# Substitutions in a nanobody against a Clan AA aspartic protease

The target was a Clan AA aspartic protease from the TACK group.

Target sequence: MILPRFIGLTPAIELIIKNPFTGRAYPERGSVVAIIDTGYEGFLLIPSDVFDTTFGELESERRELILADGRKVRSRGVFGETILEPYVVDGFIETVEGVNEFVVGAEFLESFKLELDYCTKTARLELCPQHLLY

Starting nanobody sequence (numbered sequentially, not by an antibody scheme): QVQLVESGGGMVQPGGSLRLSCAASGFTISNFSMSWVRRAPGKGPEWVSTISSRNRRIDYADSVKGRFTISRDNAKNTLYLQMNSLKPEDTALYYCAKLAGPFLDSGAYWGQGTQVTVSS

Co-folded model of the target and the binder:
């Protein structure tokens, strides 16, 4: 079970990003703070400089993202891992020009129960006990 | 010792099909996320597909989605990649990779690769 923290009104988690093919990880020490945004459909959105440093050895794939205002943008990404102690969660890690934050999206959250309590500004992120039937 | 042995590559015409196999030894395949990665001449490694042990997801690169199917046979400890509607741009050396588990802090283990060539 993971206990996300609120940054203002936004829930966030700490994670490490890993290229599972080379073993390269970011950050080299500690973790990064990633905001949880259920409005982002993808898995993990990261800043371009971090993407290039961590995954630059791999050929990236472009994908289409639709922003909240309906505008379509092209991302570039690759399969990667996140370490969310004690869990490893993997999926398509991507970047878009101008992104300066780490954003966890709906594809990341598919395996979790996310509970948000804005009255106490507490949250729980818990692996689904029966994600088994999908 | 971990070993991964790919097979099933060959030459095929555009539109054809191949089934790649990756025989695993030294570990139980169902306990780890497994990937196919390909390397075309003059290019870096390109991720193709992953079957995850953790969140029970199967993911594909968009360039192969709808044409390729990753699967595994736990009884045979073998990973498969069914490749249909092959295109010249699928020509590459295909590698099987064992990804790290949640309690391991290491990179992937790789096979030797099997060559797929799609040409007229």

All structures and binding outcomes described here were computed, and none was measured in an assay.

1. When S106L was applied to the starting binder, predicted binding went down. In CDR3, the backbone of S106 had hydrogen-bonded to target K18, whereas leucine only grazed target T22 and G23. The larger side chain apparently found too little packing to replace that bond.

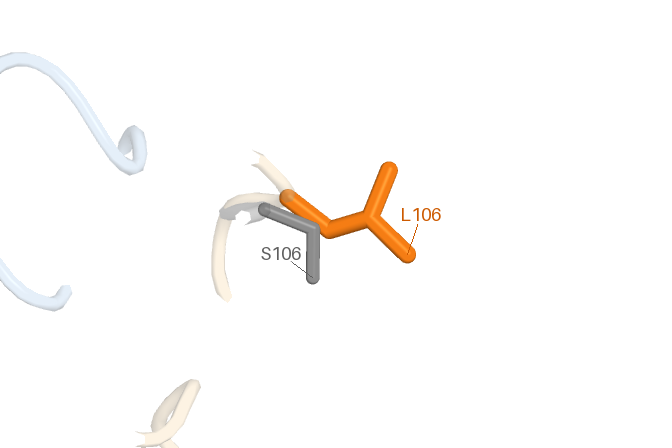
S106L is shown with the old side chain in gray and the new one in orange; target residues, blue in close-ups, are too distant to appear. Here and below, any dashes link polar atoms that lie close in one sampled model; only those that persist from model to model count as bonds in the text.

2. The S35P variant's predicted affinity decreased sharply. S35 in CDR1 had rested against target F21, and with proline the binder could not be placed reliably. Proline lacks a backbone NH and may have distorted the strand supporting this contact.

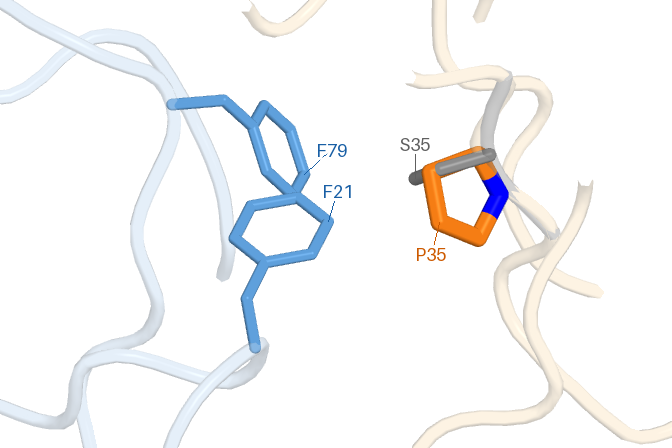
S35P is shown with target F21 and F79.

3. The P102V variant's modelled engagement with the target intensified, and it became the parent. Proline in CDR3 had packed against target V88, while valine formed a backbone-to-backbone hydrogen bond with it, plausibly through the newly available NH. Binder R54 also gained a salt bridge to target D90, and binder A100 and F103 settled against target V88 and P86, respectively.

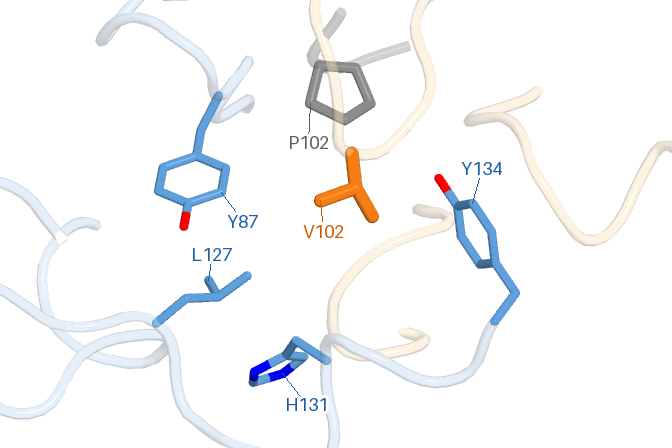
P102V is shown with target Y87, L127, H131 and Y134.

4. The L104P variant was predicted to underperform the parent. L104 in CDR3 had contacted target I83 and V88 and shared a backbone hydrogen bond with target P86. Proline kept no stable contact and the pose shifted. New backbone bonds to target K18 and F21 apparently did not compensate.

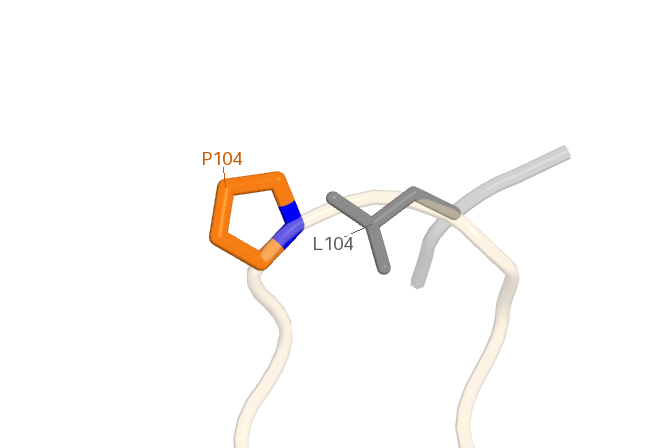
L104P is shown, with no target residue near enough to draw.

5. With L99R, the predicted association deteriorated greatly. L99 in CDR3 had lain against target P20, F21 and F79, and the variant had no dependable pose. This nonpolar patch probably could not accommodate a long, charged side chain.

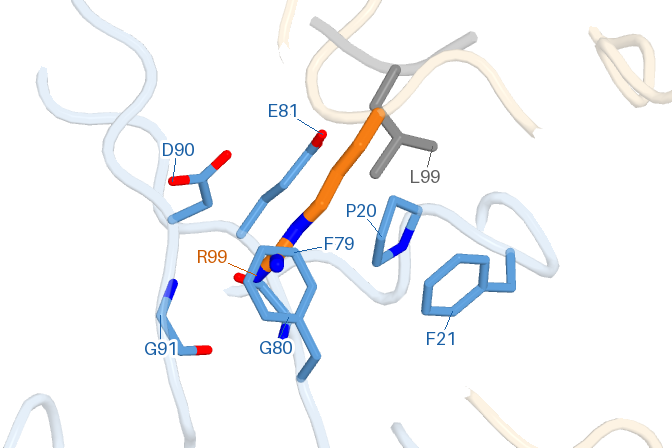
L99R is shown with target residues including P20, F21, F79 and E81.

6. When V102M was applied, predicted binding stayed about flat, and the parent was retained. Methionine replaced the backbone bond to target V88 with packing. In a shifted pose, CDR3 gained backbone bonds to target K18, while binder S33 and R54 lost their bonds to target D90, and binder R57 its salt bridge to target E110. These changes may have offset one another.

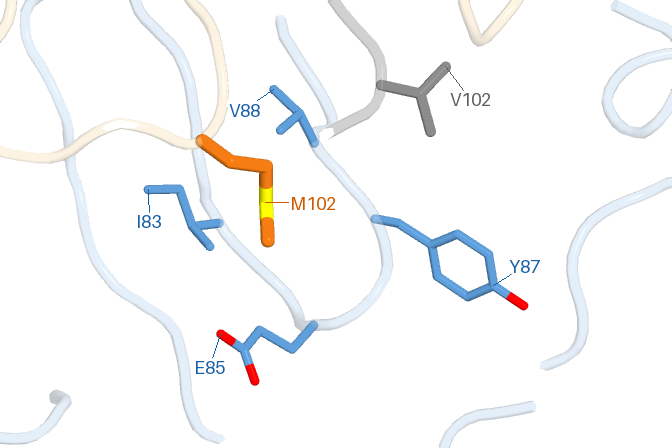
V102M is shown with target I83, E85, Y87 and V88.

7. The S52R+L99M variant's computed affinity decreased. In CDR2, arginine turned a marginal contact with target D90 into a salt bridge, while methionine in CDR3 kept leucine's three partners. However, binder S35 and W47 lost contact with target F21, and binder R54 lost its bridge to target D90. These losses may have outweighed the gains, but neither substitution could be blamed individually.

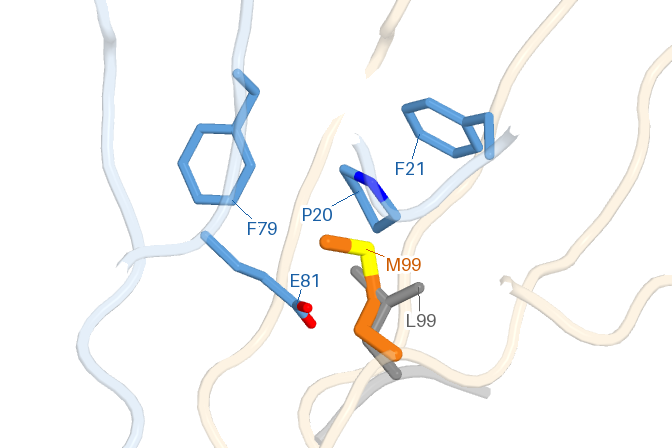
L99M is shown with target P20, F21, F79 and E81.

8. The N31D+V102R variant's modelled engagement remained roughly steady, and it was not carried forward. Position 31 in CDR1 had no persistent contact before or after. R102 exchanged the backbone bond to target V88 for packing against target I83 and V88 and a hydrogen bond to the target P86 backbone. The pose shifted, with gains and losses resembling those of V102M, suggesting that long side chains here supported an alternative arrangement.

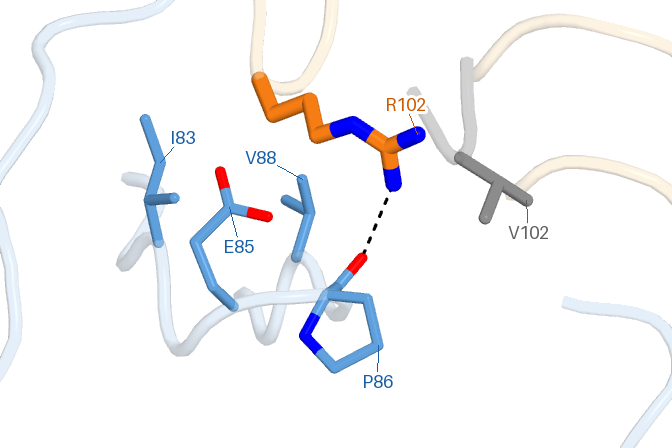
V102R is shown with target I83, E85, P86 and V88.

9. The S52Y+R54Y variant was predicted to underperform the parent by a wide margin. In CDR2, S52 had only brushed target D90, but R54 had formed a salt bridge with it and contacted target V88, V89 and H131. No reliable pose emerged. Lost charge, added aromatic bulk or both could have been responsible.

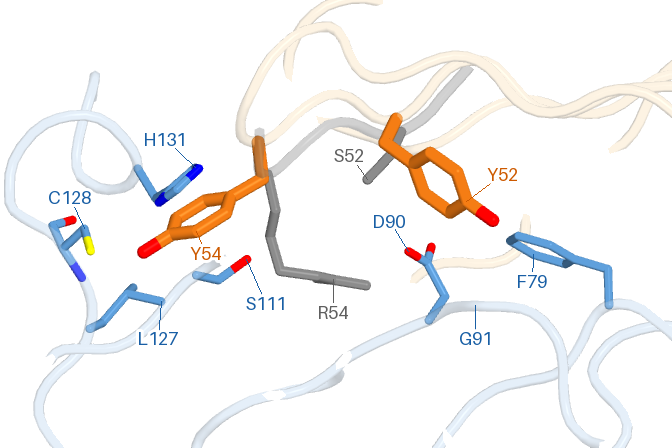
S52Y+R54Y is shown with target residues including F79, D90 and H131.

10. With S35R, the predicted association deteriorated. Serine had contacted target F21, whereas arginine reached target F79 and formed a salt bridge with target D90 in a different pose. Together with S35P, this suggested that the original arrangement needed a small residue with an ordinary backbone here.

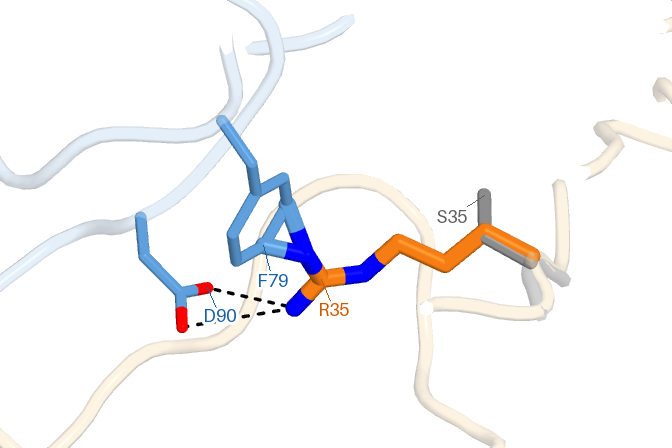
S35R is shown with target F79 and D90.

11. When N55G was applied, predicted binding fell steeply. N55 in CDR2 had leaned on target H131, and the variant could not be positioned with confidence. Glycine may have loosened the loop, since one lost contact hardly explained so large an effect.

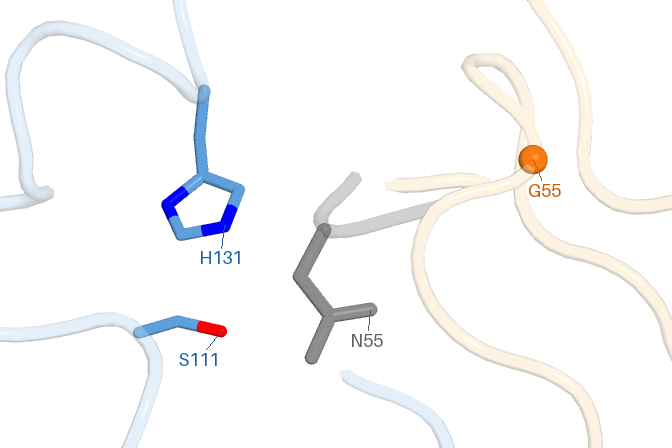
N55G is shown with target S111 and H131.

12. The L104P+G107P variant's predicted affinity increased, and it became the parent, retaining P102V. In CDR3, P104 gave up the backbone bond to target P86 but stayed against target I83 and V88. P107 packed against target G23, where glycine had only skimmed target K18, and binder D105 and A108 gained backbone bonds to target K18 and P20, respectively. Because L104P alone had been unfavorable, G107P appeared to make the difference, perhaps by fixing the loop's shape, although it was not tested alone.

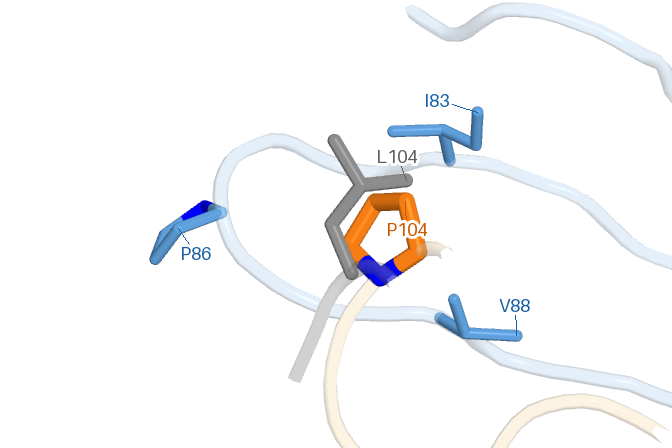
L104P is shown with target I83, P86 and V88.

13. The S33T variant's modelled engagement faded markedly. Threonine in CDR1 kept serine's hydrogen bond to target D90 and added packing there, but the backbone bonds from binder D105 and A108 to target K18 and P20 disappeared. The extra methyl group may have disturbed the neighboring CDR3.

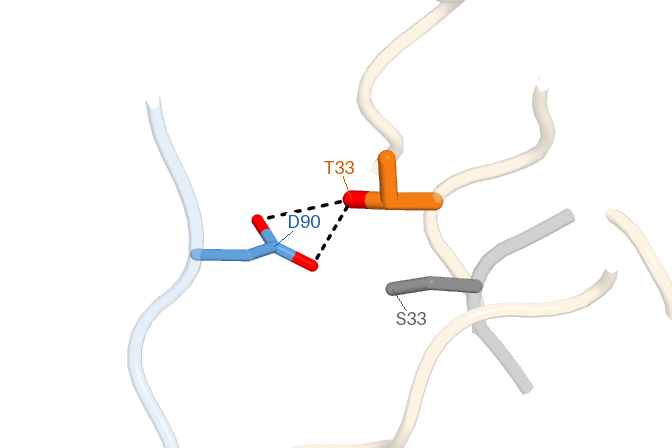
S33T is shown with target D90.

14. The S52R variant was predicted to outperform the parent and replaced it. Serine had scarcely reached target D90. Arginine formed a salt bridge with that residue, hydrogen-bonded to its backbone, and packed against both it and target F79, so length and positive charge seemed to suit the site. The contrast with variant 7 could reflect either the absence of L99M or the two prolines now in CDR3.

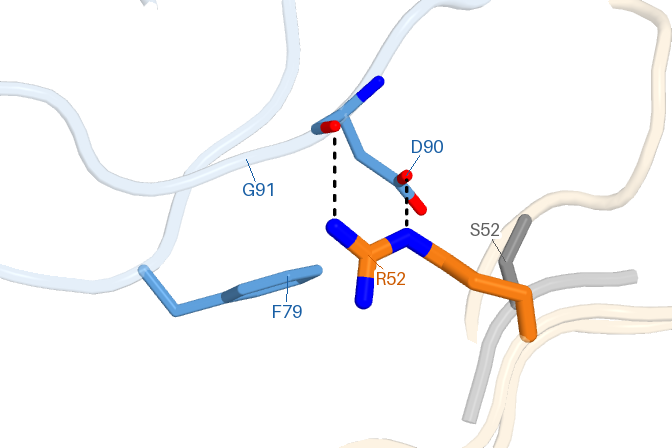
S52R is shown with target F79, D90 and G91.

15. With N55R, the predicted association seemed to hold, and the parent was kept. Neither asparagine nor arginine at this CDR2 position contacted the target consistently in this background. Binder N31 lost its contact with target Y134, apparently at little cost.

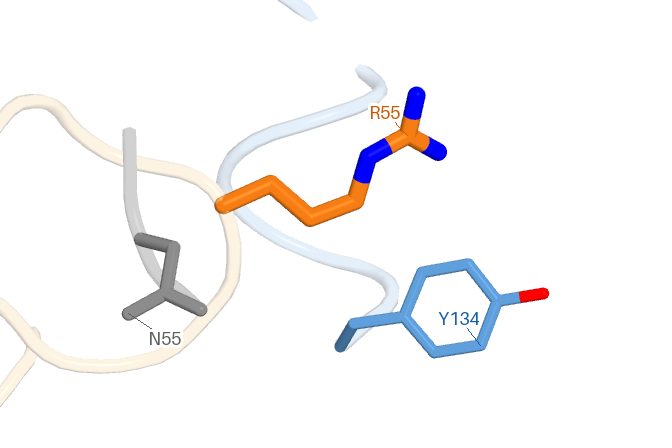
N55R is shown with target Y134.

16. When R54K+G101P was applied, predicted binding dropped sharply. R54 in CDR2 had packed against target L133 and Y134 and bonded to the L133 backbone, whereas lysine merely grazed Y134. In CDR3, P101 traded a faint contact with target V88 for a backbone bond to target K18. The pose shifted, breaking the bond from binder S33 to target D90 and separating binder R52 from target F79. The effects of the two substitutions could not be distinguished.

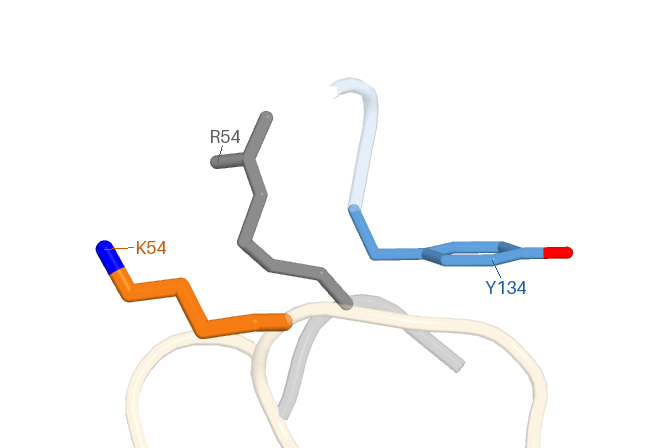
R54K is shown with target Y134.

17. The A100S variant's computed affinity decreased greatly. Serine in CDR3 preserved alanine's backbone bond to target E81 and its packing against target V88, and added another hydrogen bond to E81. Binder R52 lost contact with target F79, but the contacts did not explain the size of the decline.

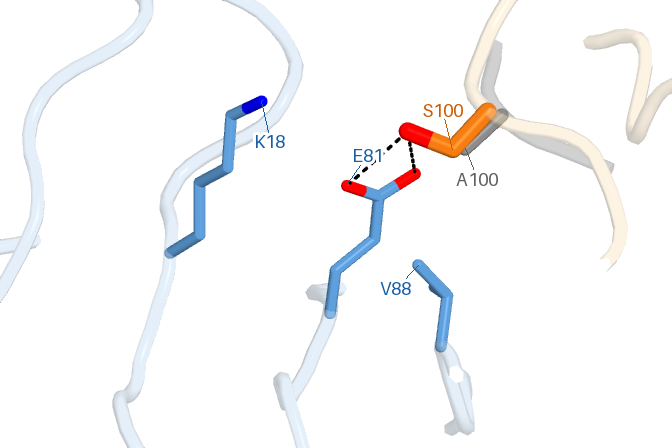
A100S is shown with target K18, E81 and V88.

18. The R57N variant's modelled engagement faded severely. R57 in CDR2 had formed salt bridges with target E107 and E110, while the shorter, neutral asparagine made no lasting contact. The bridge from binder D62 to target R63 was also lost. This acidic helix probably required a long, positively charged partner.

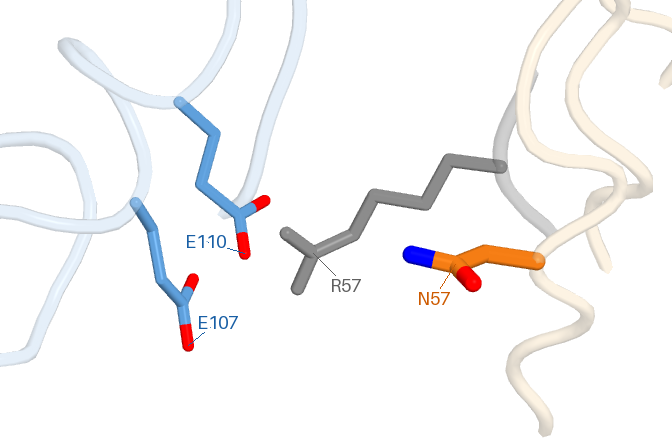
R57N is shown with target E107 and E110.

The best design was variant 14, which carried S52R+P102V+L104P+G107P. It was predicted to bind far better than the starting nanobody, and its interface was modelled with confidence.

Final sequence: QVQLVESGGGMVQPGGSLRLSCAASGFTISNFSMSWVRRAPGKGPEWVSTIRSRNRRIDYADSVKGRFTISRDNAKNTLYLQMNSLKPEDTALYYCAKLAGVFPDSPAYWGQGTQVTVSS

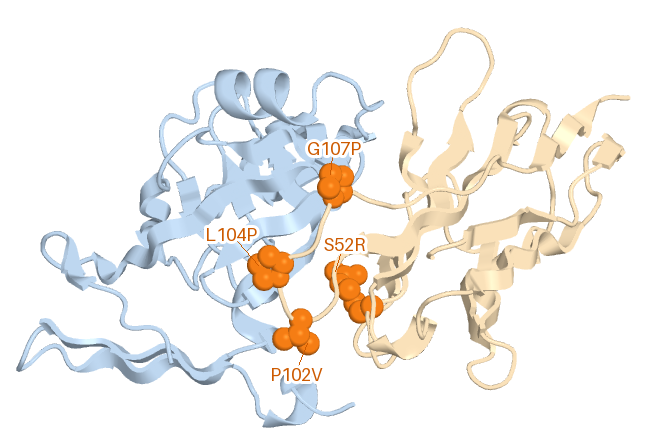
The final complex is shown with the target in pale blue, the binder in pale orange and the substituted side chains as orange spheres.

Overall, the predictions favored a binder that covered the nonpolar patch of target P20, F21 and F79 with L99, supported by a small S35 and by framework V37, W47 and W110. They also favored arginines in CDR2: R52 for target D90, R57 for target E107 and E110, and possibly R54 for the target's C-terminal end, although R54 was only changed in pairs. In CDR3, they favored valine at 102 bonding to the target V88 backbone, with methionine and arginine tolerated in an earlier parent, and prolines at 104 and 107 together.

The predictions disfavored arginine at binder position 99, proline or arginine at 35, glycine at 55, loss of the long basic side chain at 57, leucine at 106, and proline at 104 alone. Even the small enlargements S33T and A100S were strongly disfavored, so an added local contact was no guarantee of better predicted binding.